Side-chain replacements in a minibinder against a bacterial DUF3368 domain-containing protein

A tryptophan on a helix, with two arginines just beyond it, marks the binding site on this bacterial DUF3368 domain-containing protein. Elsewhere in the site, a second helix presents hydrophobic side chains alongside further arginines. The binder is a 71-residue minibinder. All structures and binding effects described here come from computation, not measurement.

Target sequence: MPEVVISDSSCLIALTNAGHLGILHKVYGVIITTPEVVAEYGLEVPEWIHVRSPKDSSLTERFSAQVDPGEASAIALAMEIEGSVLILDDWSARRLAADLSLPHTGTVGVLLKAKALGVIPFIAPILNDLERVQFRLSPGIIRASLRLAGE

Starting binder: RRAAFTAAEREVLAEMQRHLPPYGDEILREFAALKRDPVSFSFSFADGFSPEEAAIFDELLDEFMDLYEAD

Folding the sequences together gives this model.
């Protein structure tokens, strides 16, 4: 069964600004997001990013007290899609997903998977591009990411 | 493949929790996820760290990674 991936706005923005949005397509094929995430993203999404609302809007409202609207809607959608994986970078959003036992990864995790699948040869140049566009990682997290990638 | 921490790894995580007390649960959760599946890696809770907190975390993360790779 193909992996259902639900992305928040931070990963879409960071990869777009860094010039690497296509990595998501190559790694996951079609990915899913929400109208709230698209609004936060602020650019037109390609055809392979499908936009879908949660059926239960009350979850989105409940989660909005803790996280941004895009994150709230993405997490609410993940509650409704069995076997889904969220891409979340903000720690409050990741904390909420963890409390709900929802599988999740982040932008660096996407890069690690991309290298493991042979979609990209190295993560280091992409991490440099991400830092240039204000997706900042501490030196220690950069070192750990490179070690996990075998670089 | 299961993410049981070694005794040495637990010592580093305990030291990390001692120096970063608001983040104790996140530390355990994220490092357990790393042990289970490295492609789930993310330490986004560190985004809000002060420079002092970041320096402490970076040093202890390096120590953890040394132990992780040796295992």
């Amino acid at each position: 069964m193909p992996e259902v991936v639900i992305s928040d706005s931070s990963c879409l923005i960071a990869l777009t600004n860094a010039g690497h949005l296509g990595i998501l397509h190559k790694v996951y094929g079609v990915i899913i997001t929400t109208p709230e995430v698209v609004a936060e993203y602020g650019l037109e999404v390609p055809e392979w990013i499908h936009v879908r609302s949660p059926k239960d809007s009350s979850l989105t409202e409940r989660f909005s007290a803790q996280v941004d609207p895009g994150e709230a809607s993405a997490i609410a959608l993940a509650m409704e899609i069995e076997g889904s994986v969220l891409i979340l970078d903000d720690w409050s959003a990741r904390r909420l997903a963890a409390d709900l036992s929802l599988p999740h990864t982040g932008t660096v995790g996407v890069l690690l998977k991309a290298k493991a699948l042979g979609v990209i040869p190295f993560i280091a140049p992409i991490l440099n591009d991400l830092e240039r566009v204000q997706f900042r990682l501490s030196p220690g997290i950069i070192r750990a990411s490179l070690r996990l990638a075998g670089e | 493949r299961r993410a049981a921490f070694t005794a040495a790894e637990r010592e580093v995580l305990a030291e990390m929790q001692r120096h970063l007390p608001p983040y104790g649960d996140e530390i355990l959760r994220e490092f357990a996820a790393l042990k289970r599946d490295p492609v789930s890696f993310s330490f986004s809770f560190a985004d809000g760290f002060s420079p002092e907190e970041a320096a402490i975390f970076d040093e202890l993360l390096d120590e953890f990674m040394d132990l992780y790779e040796a295992d």

In round 1, computed Phe45→Gly is positive for binding relative to the starting design. In the binder's long loop, Phe45 rests against target Trp91, whereas glycine only grazes Arg136 and Ile141. Binder Phe41 gains a backbone hydrogen bond with target Gly109 and binder Ser42 settles against Thr105, so glycine may let the loop seat better. This design becomes the running best.

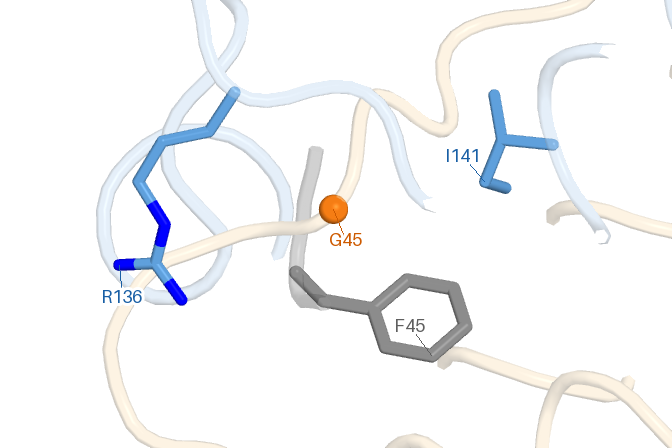
Phe45→Gly near target Arg136 and Ile141, with the old binder laid onto the new pose, the old side chain gray, the new residue orange and target residues blue. The close-ups each come from a single predicted structure, whose polar contacts are dashed; the text counts only contacts that most of the models share.

In round 2, Val39→Ala is predicted to give a better binder than the running best. This loop residue keeps its backbone hydrogen bond to target Thr105 and its contact with Lys113, but leaves Leu112. Binder Asp47 meanwhile trades its proximity to target Asp90 for a salt bridge with Arg94, which may explain the gain. Ala39 is carried forward with Gly45.

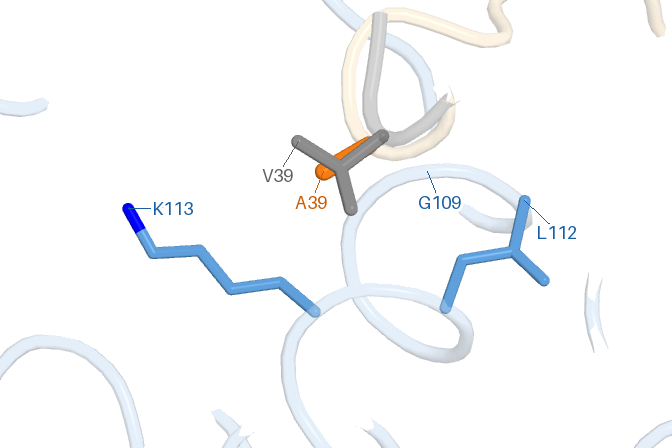
Val39→Ala with target Gly109, Leu112 and Lys113.

In round 3, the sequence containing Pro22→Glu is expected to bind with about the same tightness. The loop proline lies against target Trp91, while glutamate merely brushes Trp91 and Arg95 and forms no salt bridge. The running best keeps Pro22.

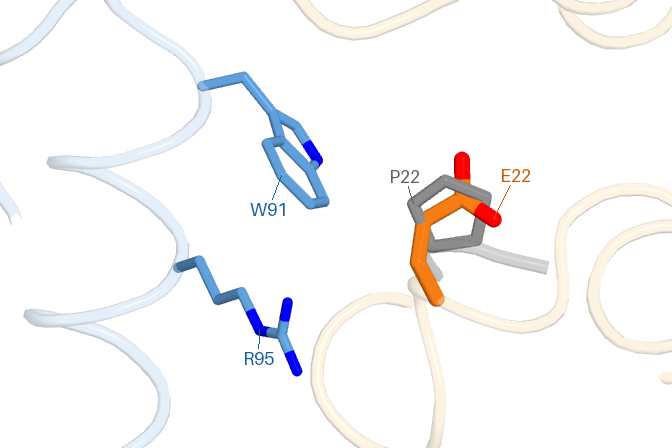
Pro22→Glu with target Trp91 and Arg95.

In round 4, computed Asp47→Ser is negative for binding against the running best. The loop aspartate contacts target Trp91 and pairs with Arg94; serine instead hydrogen-bonds to Asp90. Binder Phe41 also loses its backbone bonds to target Thr105 and Gly106. The new bond apparently cannot repay these losses, and Asp47 stays.

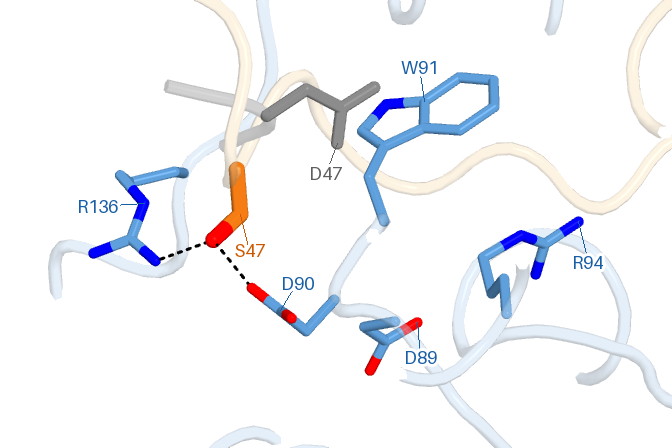
Asp47→Ser with target Asp90, Trp91 and Arg94.

In round 5, Tyr23→Phe is modelled as a far poorer binder than the running best. Both rings lie against target Trp91 from a binder loop, and they differ only by a hydroxyl. That polar group seems to matter, although the contacts do not show why. Tyr23 is retained.

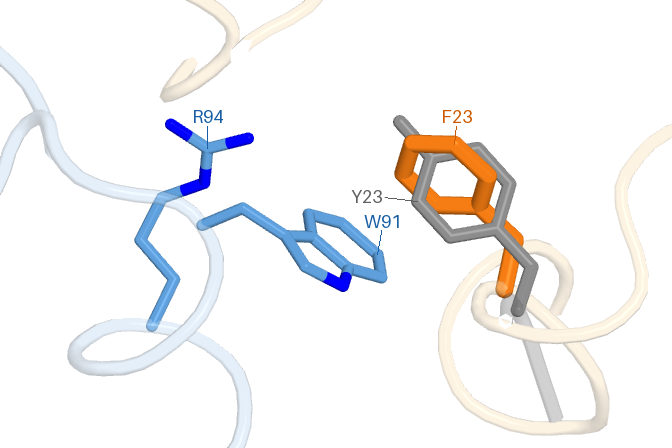
Tyr23→Phe with target Trp91 and Arg94.

In round 6, the sequence containing Asp66→Glu is predicted to bind more loosely. Either acid, on the binder's third helix, forms a salt bridge with target Arg147. The longer side chain may fit less well, and binder Asp47 now approaches the like-charged target Asp90, but neither is a clear cause. The replacement is dropped.

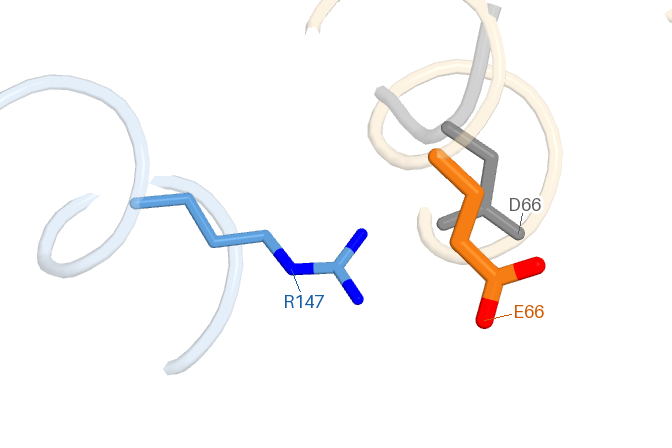
Asp66→Glu with target Arg147.

In round 7, computed Met65→Phe is strongly negative for binding. From the third helix, both residues meet target Ala144, Arg147 and Leu148 and make a backbone hydrogen bond to Arg147. These unchanged contacts leave the result unexplained, though a rigid ring may follow this surface less well than flexible methionine. Met65 stays.

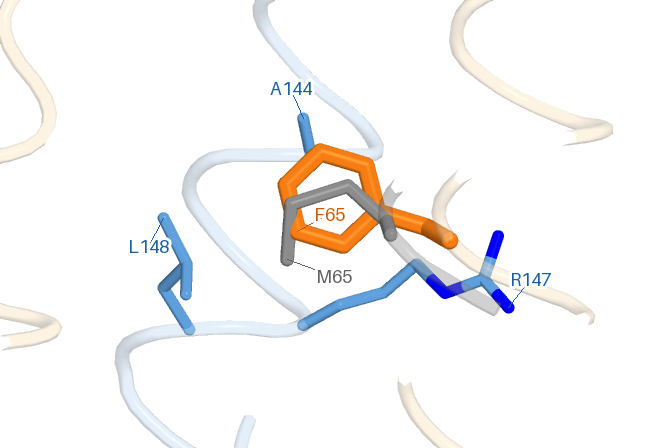
Met65→Phe with target Ala144, Arg147 and Leu148.

In round 8, Ser44→Gly with Asp47→Gly is expected to make a much poorer binder than the running best. Position 44 loses its hydrogen bond to the backbone of target Asp89. Position 47 exchanges its Arg94 salt bridge and Trp91 packing for a backbone bond with Trp91. Two more glycines may also slacken the loop. Their effects cannot be separated, and neither is kept.

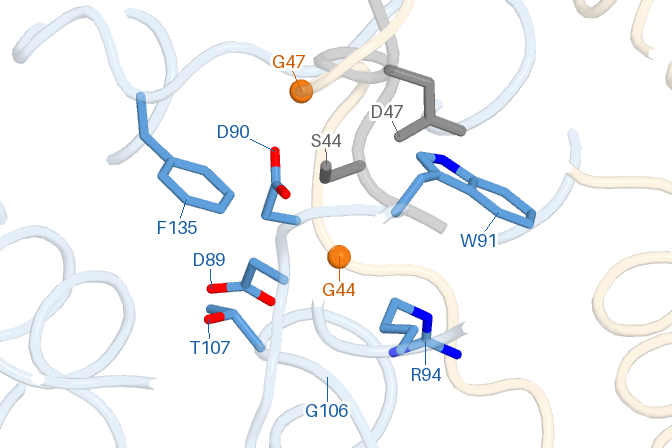
Ser44→Gly and Asp47→Gly with target Asp89, Trp91 and Arg94.

In round 9, the sequence containing Ser42→Glu and Ser44→Tyr binds far more loosely in the model. Glu42 still touches target Arg94 and Thr105 but lacks serine's hydrogen bond to Arg94. Tyr44 gives up the bond to Asp89 and only skims Trp91 and Arg94. This stretch of loop may have little room for larger residues, though neither replacement is isolated. Both serines remain.

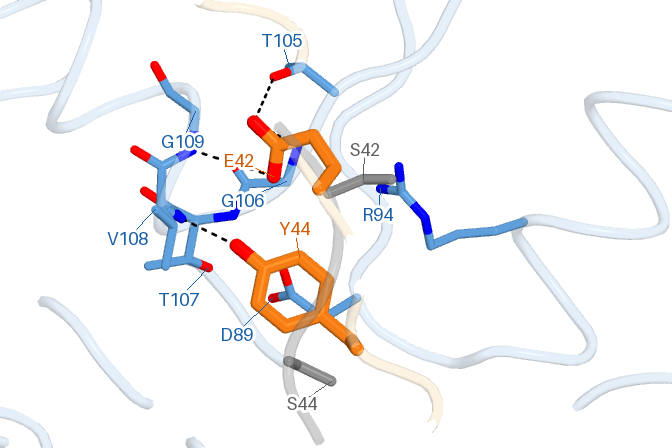
Ser42→Glu and Ser44→Tyr with target Asp89, Arg94 and Thr105.

In round 10, computed Glu26→Ser is roughly flat for binding. On the binder's second helix, glutamate forms a salt bridge with target Arg95 and touches Ala98, but also sits near the negative Asp99. Serine keeps only contact with Arg95, so the lost attraction and the relieved repulsion may cancel. The running best is unchanged.

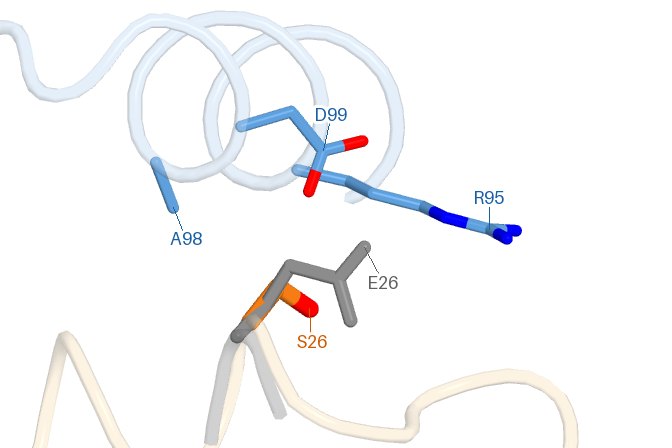
Glu26→Ser with target Arg95, Ala98 and Asp99.

In round 11, Phe43→Tyr is predicted to yield a far poorer binder than the running best. Both loop residues contact target Ile141, but binder Asp47 switches from target Arg94 to Arg136, and binder Phe41 loses its bond with Gly106. A hydroxyl in hydrophobic surroundings plausibly displaces the loop. Phe43 is retained.

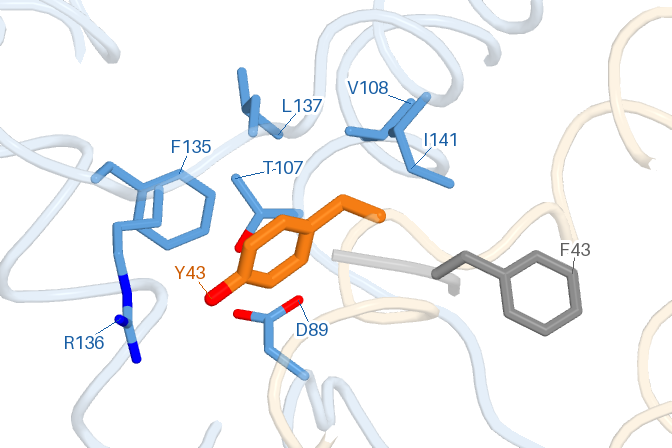
Phe43→Tyr with target Val108, Phe135, Leu137 and Ile141.

In round 12, the sequence containing Phe43→Val and Asp58→Glu is expected to bind much more loosely. Valine reaches target Ile141 and Trp91 but offers less hydrophobic surface than a ring. On the third helix, Glu58 keeps the bond to target Gly140 and gains a salt bridge with Arg143, yet loses the bond to Ser138. Binder Ala39 and Phe41 also lose their backbone bonds to Thr105. Either replacement could be responsible, and both are dropped.

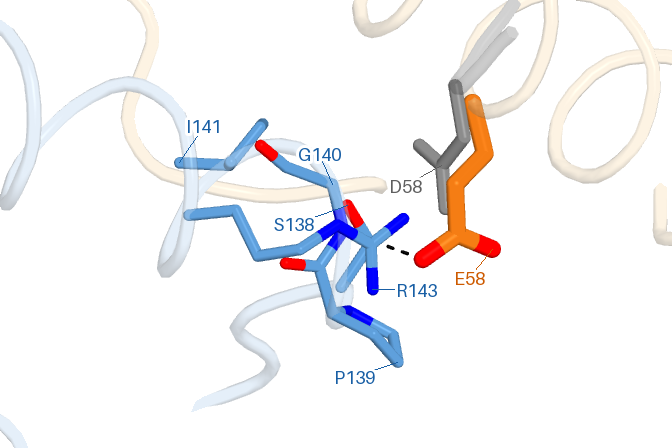
Asp58→Glu with target Ser138, Gly140 and Arg143.

In round 13, computed Ser42→His is strongly negative for binding. Histidine maintains contact with target Arg94 and Thr105, bonds to Arg94 through the backbone and reaches His104. However, binder Glu30 loses its hydrogen bond to His104, and binder Phe41 its bond to Thr105. The ring probably crowds its neighbours, so Ser42 stays.

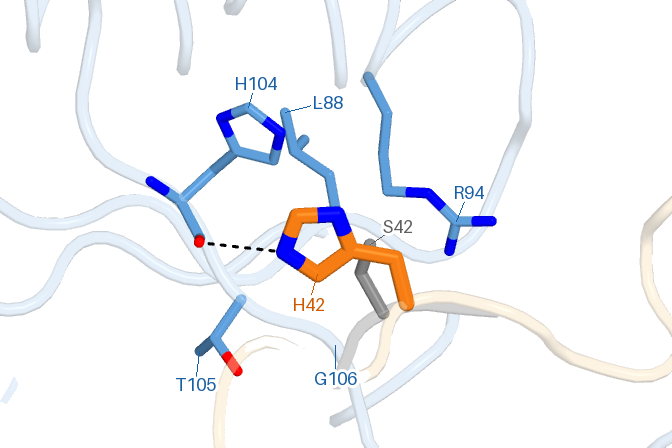
Ser42→His with target Arg94, His104 and Thr105.

In round 14, Tyr23→His with Asp47→Ser is modelled as a poorer binder than the running best. His23 still lies against target Trp91, while Ser47 scarcely reaches it and has no salt bridge to Arg94. Asp47→Ser alone gives a similar outcome, which hints that a polar ring at position 23 is tolerated better than phenylalanine. Neither is adopted.

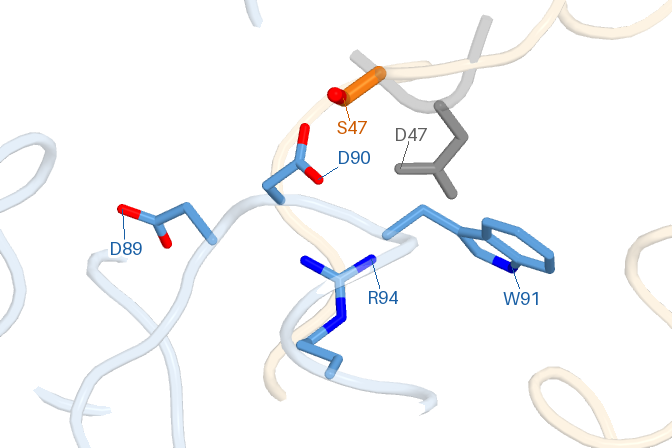
Asp47→Ser with target Asp89, Asp90, Trp91 and Arg94.

In round 15, the sequence containing Tyr23→Phe and Ser42→Glu is predicted to bind far more loosely. Phe23 remains on target Trp91. Glu42 leaves target Arg94 and lies against Thr105 and Gly109, while binder Phe41 loses its bonds to Thr105 and Gly106. Tyr23→Phe is very costly by itself, so the glutamate's share is unknown. The running best stands.

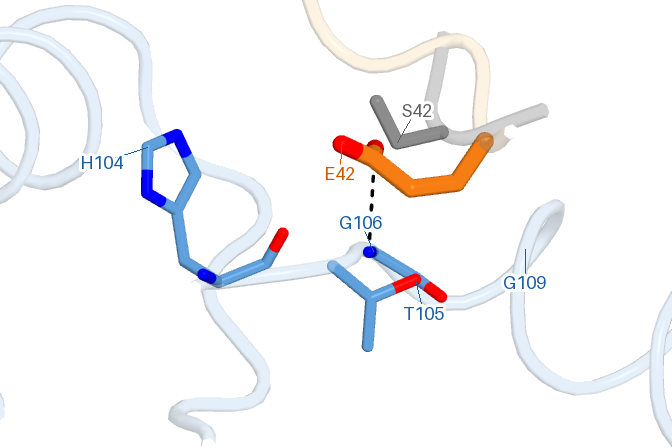
Ser42→Glu with target His104, Thr105, Gly106 and Gly109, the old binder laid onto the new pose.

In round 16, computed Met65→Tyr is strongly negative for binding. Tyrosine meets target Ala144, Arg147 and Leu148 as methionine does, but without the backbone bond to Arg147. Binder Leu34 and Tyr68 part from target Leu148, and binder Phe57 from Ile141. Together with the phenylalanine result, this suggests that aromatic rings fit poorly here. Met65 is retained.

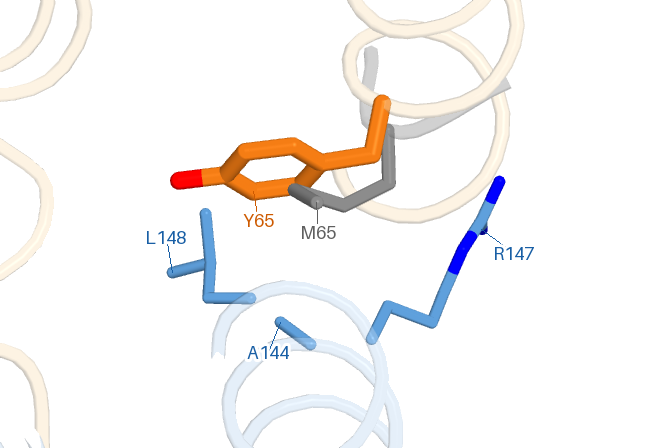
Met65→Tyr with target Ala144, Arg147 and Leu148.

In round 17, Ser40→Arg with Ala54→Glu is predicted to make a better binder than the running best. The loop serine only grazes target His104 and Thr105, whereas arginine forms a salt bridge with Glu3 and rests on Val85. On the third helix, Ala54 has no lasting target contact, whereas glutamate pairs with Arg136 and touches Ser138. Complementary charge at little-used positions probably accounts for the gain, though neither replacement can be credited alone. Both are kept.

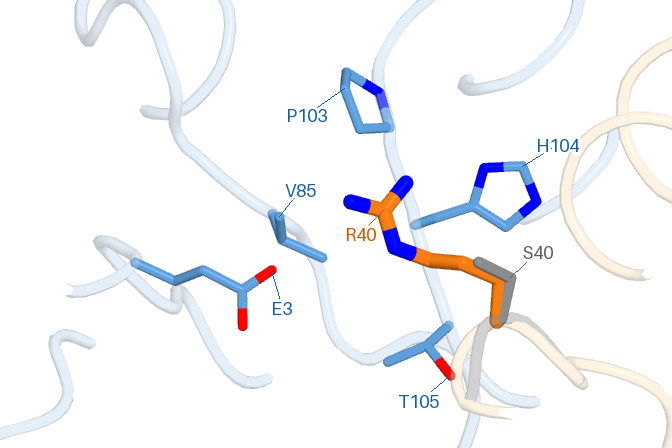
Ser40→Arg with target Glu3, Val85, His104 and Thr105.

The best design overall carries Val39→Ala, Ser40→Arg, Phe45→Gly and Ala54→Glu. It is predicted to bind far better than the starting design, and its interface is modelled with confidence.

Final binder: RRAAFTAAEREVLAEMQRHLPPYGDEILREFAALKRDPARFSFSGADGFSPEEEAIFDELLDEFMDLYEAD

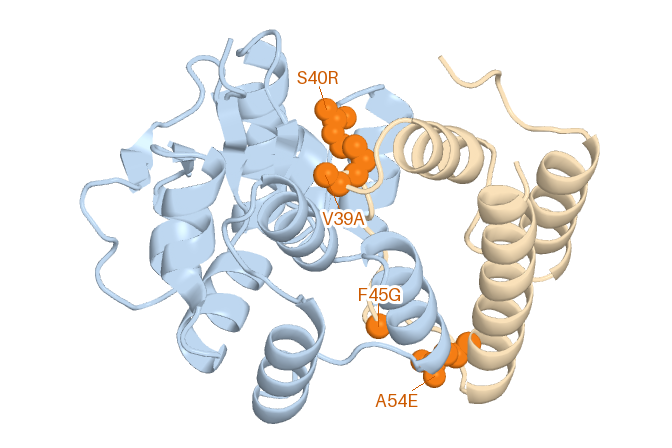
The whole final complex, with the target pale blue, the binder pale orange and the side chains that differ from the start as orange spheres.

The predictions favor a binder that covers the target's hydrophobic surface with closely fitting side chains. Binder Phe41 lies on target Val108, Leu112, Ile141, Ala144 and Leu148, while its backbone bonds to Thr105, Gly106 and Gly109. Phenylalanine is preferred at binder position 43 against target Ile141, and flexible methionine at 65 against Ala144 and Leu148. The loop fares best with small residues around its rings: alanine at 39, glycine at 45 and hydrogen-bonding serines at 42 and 44.

Around this core, the predictions favor binder Tyr23 on target Trp91 and charges that complement the target. Binder Glu30 and Asp47 pair with target Arg94, Glu54 with Arg136, Asp62 with Arg143, Asp66 and Glu69 with Arg147, and Arg40 with Glu3. Binder positions 22 and 26 tolerate the replacements tried. The changes to avoid are an aromatic ring at 65, bulk at 42, an added hydroxyl at 43, phenylalanine at 23, loss of the acid at 47 and a longer acid at 66.